Scientist: The target is a carrier domain-containing protein, and its sequence is: MKKGEILAELKKAIYEVQDLSGEKYFEINEHTIPIGNLPGFDSFRVLETLFIVSTALGLEIEDDINLFISPDENRALQLHEISDRIYKQIK
The binder is a minibinder of 87 residues, and its starting sequence is: SSRREILAEFESYYERLKGPGSMPFSDEDLREIARLIKELLRDFNKEDRRELGKAFFAAFRALKTNENFAEKFAAAEEAVEELAAAQ

Here is the predicted structure of the unmutated complex.
Amino acid sequence: MKKGEILAELKKAIYEVQDLSGEKYFEINEHTIPIGNLPGFDSFRVLETLFIVSTALGLEIEDDINLFISPDENRALQLHEISDRIYKQIK
Amino acid sequence: SSRREILAEFESYYERLKGPGSMPFSDEDLREIARLIKELLRDFNKEDRRELGKAFFAAFRALKTNENFAEKFAAAEEAVEELAAAQ
């Protein structure tokens, strides 16, 4: 599993979640911070996104909001950081 | 948990939404809903898991608009039962 595949699926999943909710379409890139920068991106959107990504990759990903937030650093994470955390979890 | 038991728990969450002044789900409720969706769909192939999962997440998300929630939920339940019978 390449790290870039996880990031690509994250982007696709977030675009898909925006379409499903009927919310305004926002451009998504590796620096996007879903929690805080995307309207309506709450903890349920985190879980929905993880479901889509895990299904697309055929992987088990833990249902953990802390994949999108660093409680230790008290900040929300960028997409590339989220991708890295998912990659480390499945390694 | 059997498929029928999981669907009954979903209906319990659904009934909480029909009451006046519906309460938002807690983070714990949301994690349990997501876990149940994953468990419900555990034995389906990749394509069916994706489509059925999206349907259940969409049904619960429709809470904010209160539009077509009952219809979306019933359609998702029917789809699960039809695909399970085909396996």
């Amino acid at each position: 599993m390449k790290k870039g595949e996880i990031l690509a699926e994250l982007k696709k999943a977030i675009y898909e979640v925006q379409d499903l909710s009927g919310e305004k379409y926002f451009e998504i890139n590796e620096h996007t911070i879903p929690i805080g920068n995307l309207p309506g991106f709450d903890s349920f959107r985190v879980l929905e996104t993880l479901f889509i990504v895990s299904t697309a990759l055929g992987l088990e990903i833990e249902d953990d909001i802390n994949l999108f937030i660093s409680p230790d650093e008290n900040r929300a994470l960028q997409l590339h950081e989220i991708s890295d955390r998912i990659y480390k979890q499945i390694k | 948990s059997s498929r029928r038991e999981i669907l009954a728990e979903f209906e319990s969450y659904y009934e909480r939404l029909k009451g006046p002044g519906s309460m938002p789900f807690s983070d714990e409720d949301l994690r349990e809903i997501a876990r149940l969706i994953k468990e419900l769909l555990r034995d389906f192939n990749k394509e069916d898991r994706r489509e059925l999962g999206k349907a259940f997440f969409a049904a619960f998300r429709a809470l904010k608009t209160n539009e077509n929630f009952a219809e979306k939920f019933a359609a998702a339940e029917e789809a699960v039962e039809e695909l399970a019978a085909a396996q």
Where does the binder sit, and what does that surface look like?

Colleague: It sits on a patch that is greasy in the middle and acidic around it. Target residues F44, L47 and F51 form the middle, with L20, I61 and I65 nearby, and E16, D42, E48, E60 and D63 supply negative charge. The binder covers this with helices 2 and 3. On helix 2, L30 and I33 rest on target F44, A34 on L47 and I37 on F51. On helix 3, F57 spans F44, L47, E48 and F51, while basic side chains on both helices pair with the acids. Structures and outcomes alike are computed here; nobody has measured binding.

Scientist: The first step is Y13L/L30S/L63V, on helices 1, 2 and 3. Tell me if it compromises binding.

Colleague: It doesn't; the predicted binding is stronger, so this variant becomes the current lead. Positions 13 and 63 have no steady target contact before or after. S30 still touches target F44, though it is smaller and more polar than leucine, and F25 now reaches F44 too. The contacts don't show which swap helps.

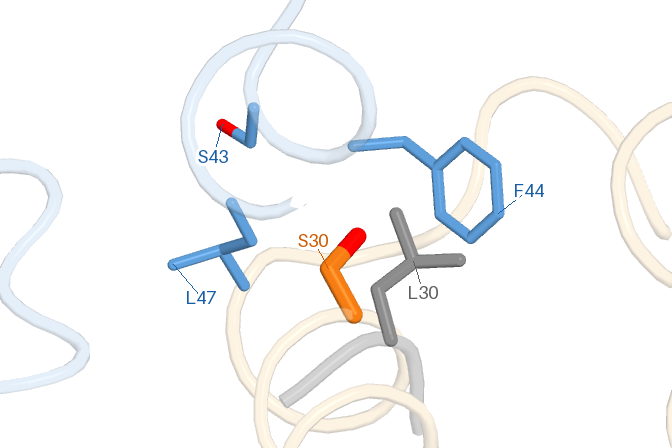
Close-up of L30S, with the old side chain in gray, the new one in orange, and target residues S43, F44 and L47 in blue. Here and below, any dashes link polar atoms that lie close in one sampled model; the text goes by what most predictions agree on, which may be fewer bonds.

Scientist: Next is R49Q/G53R, both on helix 3. Can you tell me whether binding gets worse or better?

Colleague: Worse, most likely, so the current lead stays. R49 packs against target F51, whereas Q49 only grazes F51 and T55. R53 gains salt bridges to target E16 and E48, which looks attractive, but K54 loses its packing on E16 and F57 loses L47. Perhaps the bulk of arginine in place of glycine disturbs its neighbors.

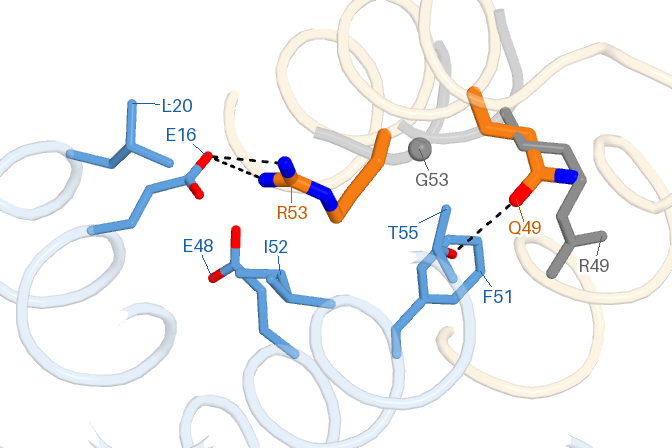
Close-up of G53R and R49Q, with target residues E16, L20, E48, F51, I52 and T55.

Scientist: Then A34T/F60L/K64S, one swap on helix 2 and two on helix 3. Does the binder attach to the target better than before?

Colleague: No, it is expected to attach less well, and the current lead is unchanged. T34 keeps its contact with target L47, and L60 stays on F44. The clear loss is at 64, where lysine's salt bridge to target D42 disappears. Serine has no charge to replace it, which may be part of the reason.

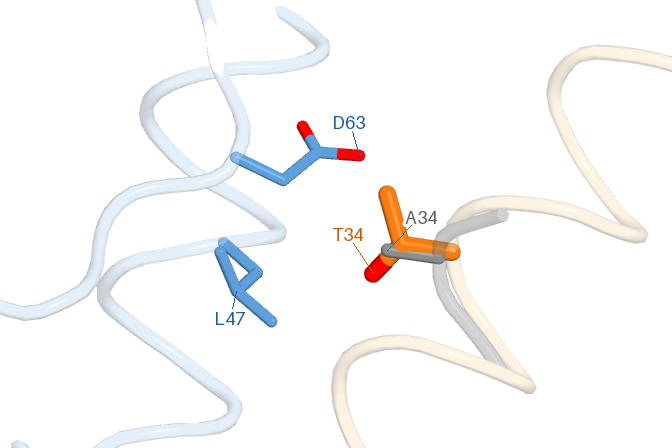
Close-up of A34T, with target residues L47 and D63.

Scientist: The next step is F25Y/I37M, in the loop before helix 2 and on helix 2 itself. Does it strengthen binding?

Colleague: No, the predicted binding gets weaker, and the current lead holds. Both new side chains keep their partners: Y25 on target F44, M37 on F51. The losses are elsewhere, as F57 drops L47 and K64 drops its salt bridge to D42. The contacts don't say which swap is responsible.

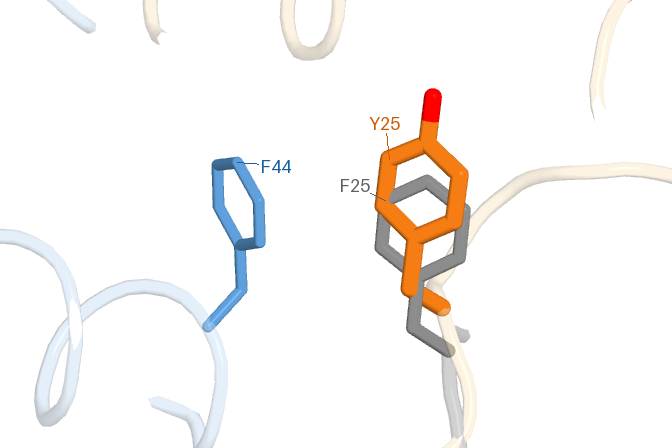
Close-up of F25Y, with target residue F44.

Scientist: Now A34R/K38V, both on helix 2. Tell me if that compromises binding.

Colleague: Yes, the model expects weaker binding, so we keep the current lead. R34 gains contacts, packing on target L47 and D63 and hydrogen-bonding to the backbone of I61. K38, though, packs on F51 and forms a salt bridge with D63, and V38 keeps only the packing. Valine's missing charge is a plausible cause.

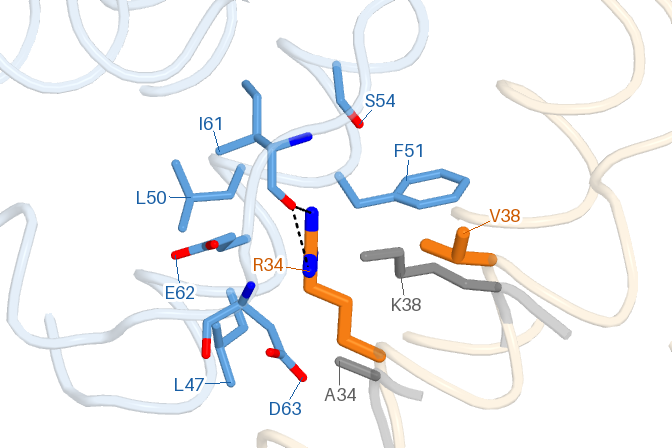
Close-up of A34R and K38V, with target residues L47, L50, F51, S54, I61, E62 and D63.

Scientist: What about F25L/R31S/A34D, in the loop and on helix 2? Does binding get worse or better?

Colleague: Worse, most likely, and the current lead stays. L25 still packs on target F44, and position 31 touches the target only lightly with either residue. D34 keeps L47 but brings a negative charge close to target D63. That repulsion probably hurts, though three swaps arrive together.

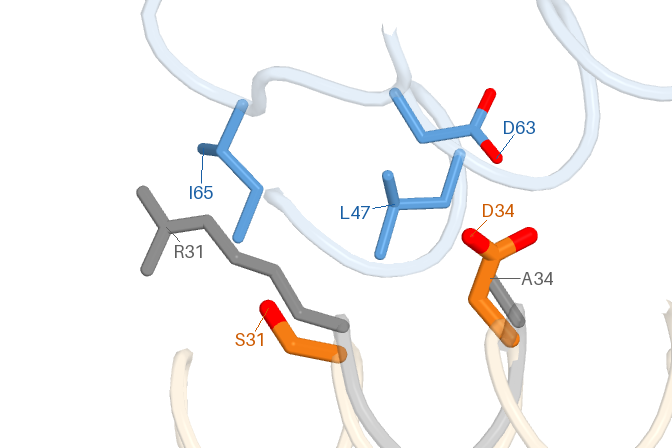
Close-up of A34D and R31S, with target residues L47, D63 and I65.

Scientist: The next step is R50Y/F57A/R61L, all on helix 3. Does the binder attach better than before?

Colleague: No, it is predicted to attach far less well, and the current lead is kept. R50 and R61 give up salt bridges to target E16 and E48. A57 touches E48 and I52 but no longer F44, L47 or F51. The whole pose shifts, and D27 loses its hydrogen bond to S43. Trading a large ring for a methyl group likely matters, but the step can't separate it from the lost charges.

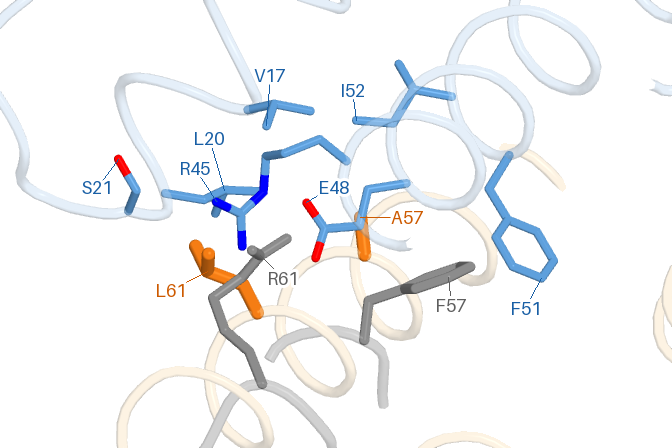
Close-up of R61L and F57A, with target residues V17, L20, S21, R45, E48, F51 and I52.

Scientist: Then D27N/I33L on helix 2 with F57L on helix 3. Does this strengthen binding?

Colleague: No, binding is expected to weaken, so the current lead remains. L57 covers the same four target residues as F57, and L33 keeps F44 and adds L47. N27, however, stays on I65 without the hydrogen bond D27 makes to target S43. That lost bond is one possible reason, since the greasy contacts largely survive.

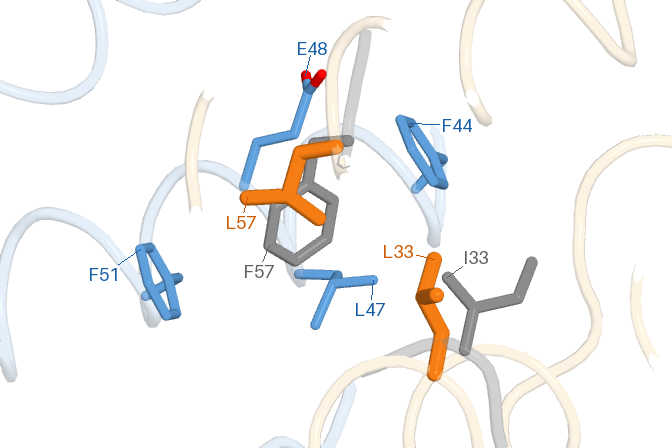
Close-up of F57L and I33L, with target residues F44, L47, E48 and F51.

Scientist: Next comes F25Y/R50F/F57H, in the loop and on helix 3. Does it compromise binding?

Colleague: It doesn't; the predicted binding improves, and this variant is the new current lead. Y25 stays on target F44, and H57 keeps F44, E48 and F51 while leaving L47. F50 trades the salt bridge to E16 for packing on I52, T55 and A56. Elsewhere, S30 gains a hydrogen bond to the backbone of F44, and K38 gains a salt bridge to E60. Those added polar contacts may explain the gain, but no single swap can claim it.

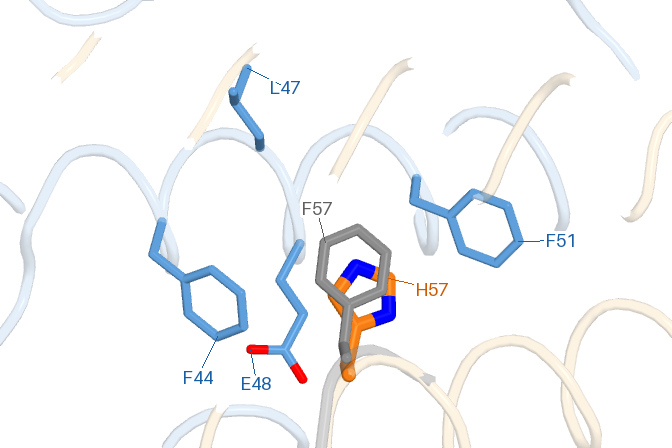
Close-up of F57H, with target residues F44, L47, E48 and F51.

Scientist: Now R31E on helix 2 with F60I on helix 3. Would you expect better or worse binding?

Colleague: Worse, most likely, so the current lead stands. E31 packs on target L47 and I65, and I60 remains on F44. Nearby, K38 loses its packing on F51 and D63. An acidic side chain probably suits this acidic edge of the target poorly, though the change at 60 may contribute.

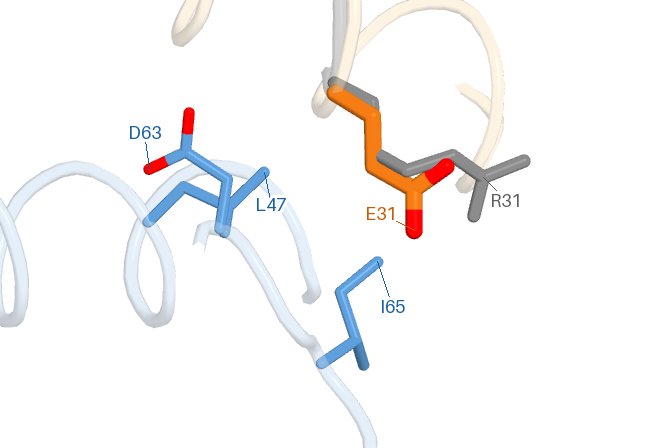
Close-up of R31E, with target residues L47, D63 and I65.

Scientist: The next step is S30L/H57F/A84R, on helices 2, 3 and 4. Does the binder attach better than before?

Colleague: No, the prediction is much weaker attachment, and the current lead stays. R84 makes no steady contact, as with A84. L30 and F57 both gain packing on target L47, yet S30's hydrogen bond to the backbone of F44 is gone, as is D27's to S43. Leucine's side chain can't form such a bond, which may outweigh the extra grease.

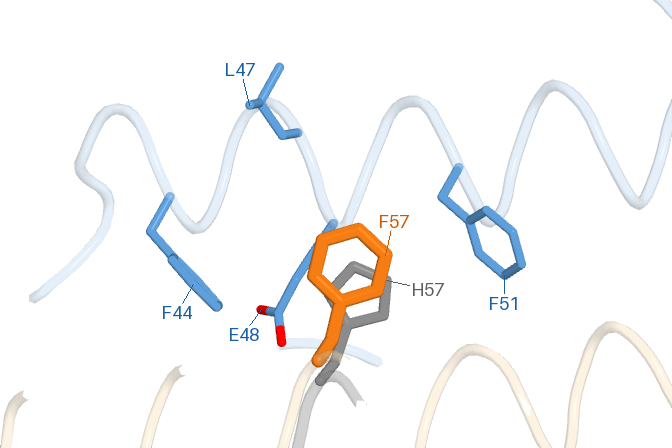
Close-up of H57F, with target residues F44, L47, E48 and F51.

Scientist: What about K38N on helix 2 with K46L/F60N on helix 3? Does that strengthen binding?

Colleague: No, binding is predicted to be much weaker, and we keep the current lead. The model doesn't settle on a reliable pose, so there are no new contacts to read. At stake are K38's salt bridges to target E60 and D63, K46's hydrogen bond to the backbone of A56, and F60's packing on F44. Asparagine has no charge to pair with those acids, a likely part of the loss.

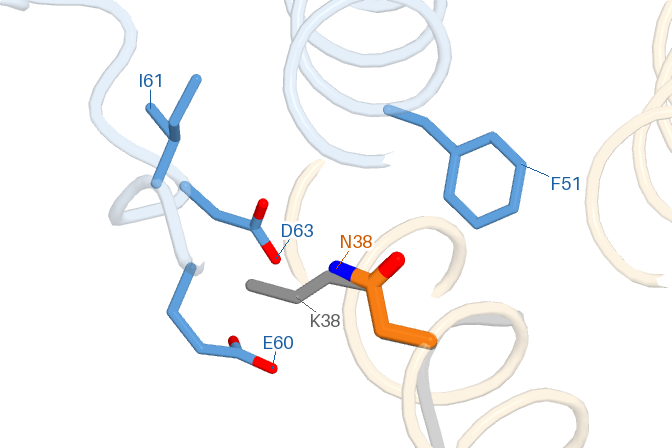
Close-up of K38N, with the variant laid onto the earlier design's pose and target residues F51, E60, I61 and D63.

Scientist: Then M23G/F50R, in the loop and on helix 3, which restores the starting residue at 50. Is binding compromised?

Colleague: No, it is predicted to get stronger, and this variant takes over as the current lead. Position 23 has no steady target contact with either residue. F50 packs on target I52, T55 and A56, while R50 gives that up for a salt bridge to E16. Opposite charges probably favor the arginine, though glycine's share can't be ruled out.

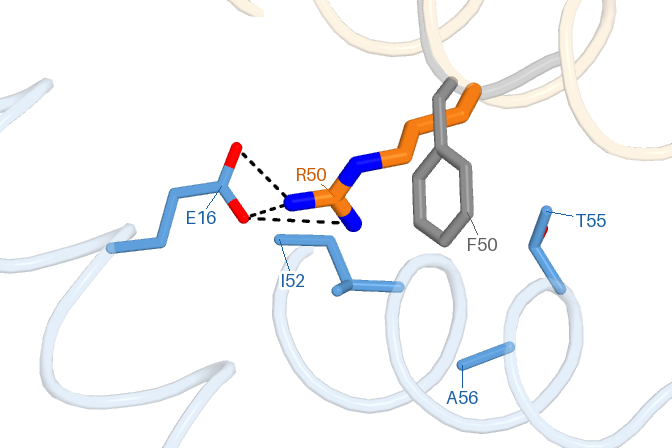
Close-up of F50R, with target residues E16, I52, T55 and A56.

Scientist: Next is I37N/K38I on helix 2 with K46M on helix 3. Better or worse?

Colleague: Much worse, most likely, so the current lead is unchanged. Again no trustworthy pose emerges. I37 normally packs on target F51, where a polar asparagine is a poor match, and I38 can't replace K38's salt bridges to E60 and D63. K46's hydrogen bond to the backbone of A56 is also at risk. The step doesn't rank these losses.

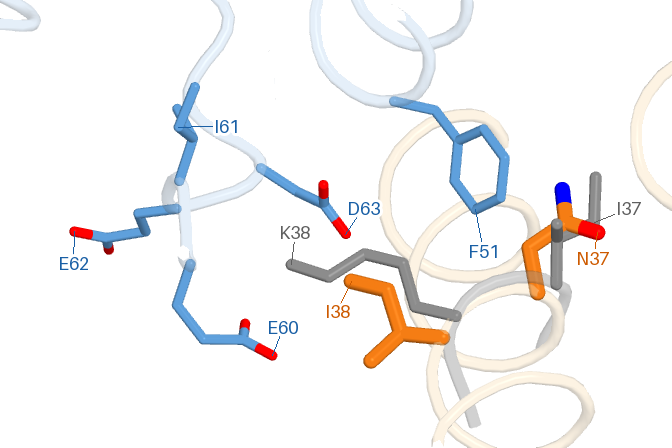
Close-up of K38I and I37N, with the variant laid onto the earlier design's pose and target residues F51, E60, I61, E62 and D63.

Scientist: Now K38E on helix 2 and F60I on helix 3. Does the binder attach to the target better?

Colleague: No, far less well according to the prediction, and the current lead holds. I60 keeps its place on target F44. E38 barely reaches F51 and has lost the salt bridges to E60 and D63. Reversing the charge beside those acids probably causes repulsion, which makes E38 the chief suspect, though not a proven one.

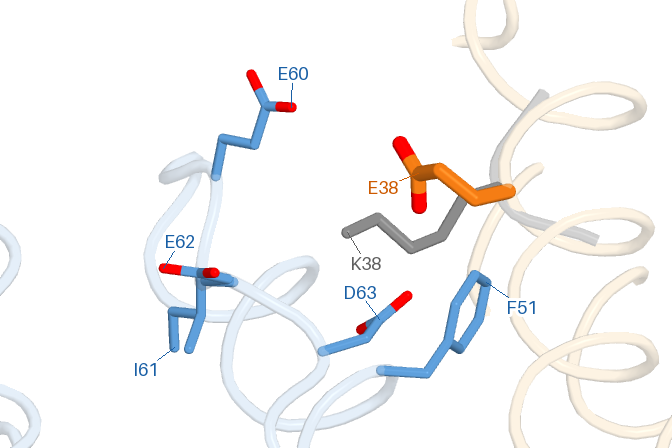
Close-up of K38E, with target residues F51, E60, I61, E62 and D63.

Scientist: The next step is P24F/S30L/H57F, in the loop and on helices 2 and 3. Does it strengthen binding?

Colleague: No, the model has binding much weaker, so the current lead stays. P24 packs on target D42, but F24 finds no steady partner. L30 packs on F44 without S30's hydrogen bond to its backbone, and F57 adds L47. As with the earlier S30L/H57F pairing, more greasy contact doesn't rescue the design, and the lost hydrogen bond may be why.

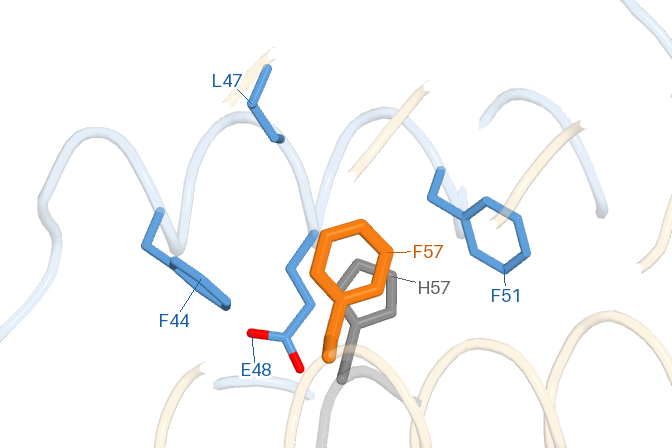
Close-up of H57F, with target residues F44, L47, E48 and F51.

Scientist: Then L41V on helix 2 with R50N/R61A on helix 3. Does that compromise binding?

Colleague: Yes, weaker binding is expected, and the current lead remains. V41 still packs on target F51. N50 loses the salt bridge to E16, and A61 loses both the one to E48 and a hydrogen bond to S21. Removing two positive charges that face acids is the likeliest reason.

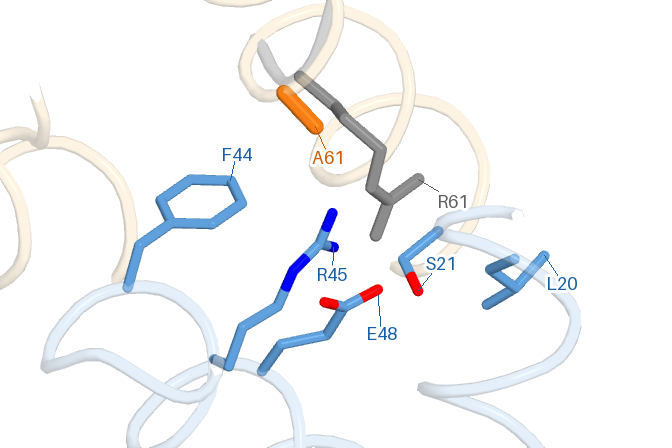
Close-up of R61A, with target residues L20, S21, F44, R45 and E48.

Scientist: What about P24N/H57Y, in the loop and on helix 3? Does binding get worse or better?

Colleague: Worse, most likely, so we stay with the current lead. N24 makes only slight contact with target D42. Y57 keeps everything H57 touches and adds L47, yet S30 loses its hydrogen bond to the backbone of F44. Tyrosine is also a polar aromatic, so those traits alone don't explain why histidine fares better.

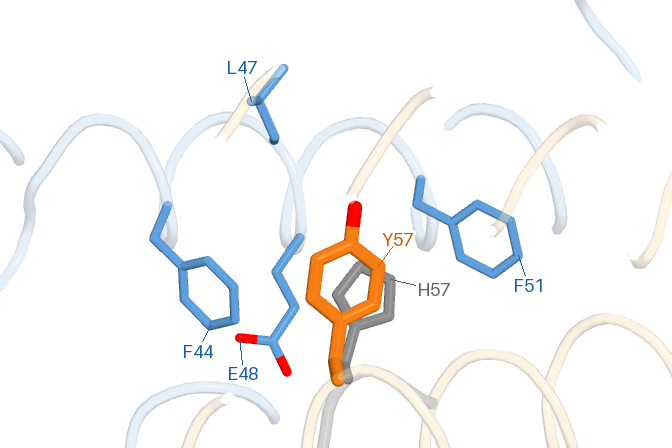
Close-up of H57Y, with target residues F44, L47, E48 and F51.

Scientist: And Y25V/D27L/A34N, in the loop and on helix 2: does the binder attach better than before?

Colleague: No, much less well by prediction, and the current lead is kept. N34 gains hydrogen bonds to target D63 and to the backbone of L47. Against that, V25 loses F44, and L27 loses the hydrogen bond to S43. Valine has no aromatic ring and leucine no polar group, so both losses make chemical sense, but their shares are unknown.

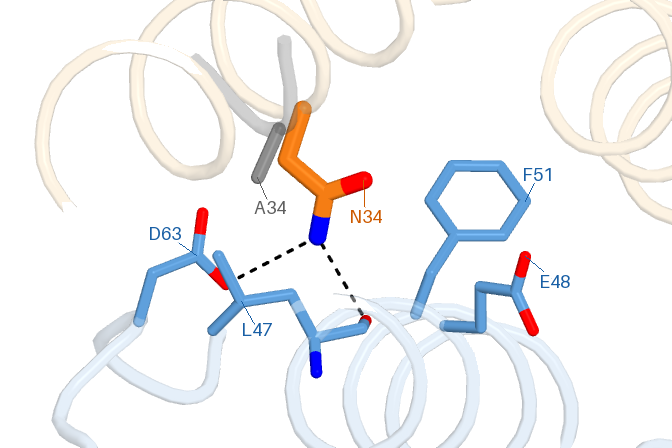
Close-up of A34N, with target residues L47, E48, F51 and D63.

Scientist: So which design comes out best overall?

Colleague: The one from the M23G/F50R step, with predicted binding far stronger than the start. It differs from the start by Y13L, M23G, F25Y, L30S, F57H and L63V, and R50 is back to its original arginine. Its sequence is: SSRREILAEFESLYERLKGPGSGPYSDEDSREIARLIKELLRDFNKEDRRELGKAFHAAFRAVKTNENFAEKFAAAEEAVEELAAAQ

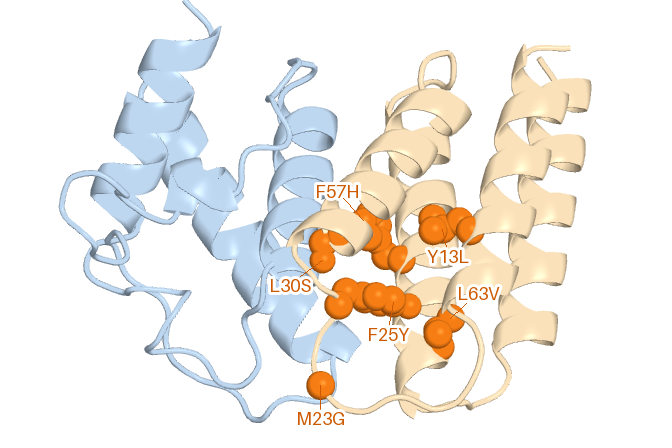
The whole final complex, with the target in pale blue, the binder in pale orange, and side chains that differ from the start as orange spheres.

Scientist: What does this target want from a binder, then?

Colleague: The predictions favor a greasy core ringed by well-placed polar and positive groups. On helix 2, I33 and I37 cover target F44 and F51, and A34 sits small against L47. Threonine, arginine, aspartate and asparagine at 34 all appear in weaker variants, always with other swaps. On helix 3, F60 covers F44, and leucine, isoleucine and asparagine there never appear in an improved design.

For charge, keep K38 facing E60 and D63, R50 facing E16, and R61 facing E48. Every replacement of K38 or R61 comes with a weaker prediction. R50 is less absolute: phenylalanine appears in one improved variant, but the return to arginine accompanies another gain. K46 also looks worth keeping for its bond to the backbone of A56.

The smaller polar contacts deserve care too. D27 bonds to S43 and S30 to the backbone of F44, and both times leucine returns at 30, alongside H57F, the prediction drops sharply. At 57, histidine is favored over the alternatives tried, for reasons the contacts leave open. At 25, an aromatic that reaches F44 looks sensible, with tyrosine in the best design.

What to avoid is negative charge near D63, polar side chains against F51, and extra bulk or grease added just to gain contacts. Several variants gain contacts and are still predicted to bind less well. Since nearly every lesson comes from swaps made together, single swaps at 30, 38 and 57 would be the most informative to test.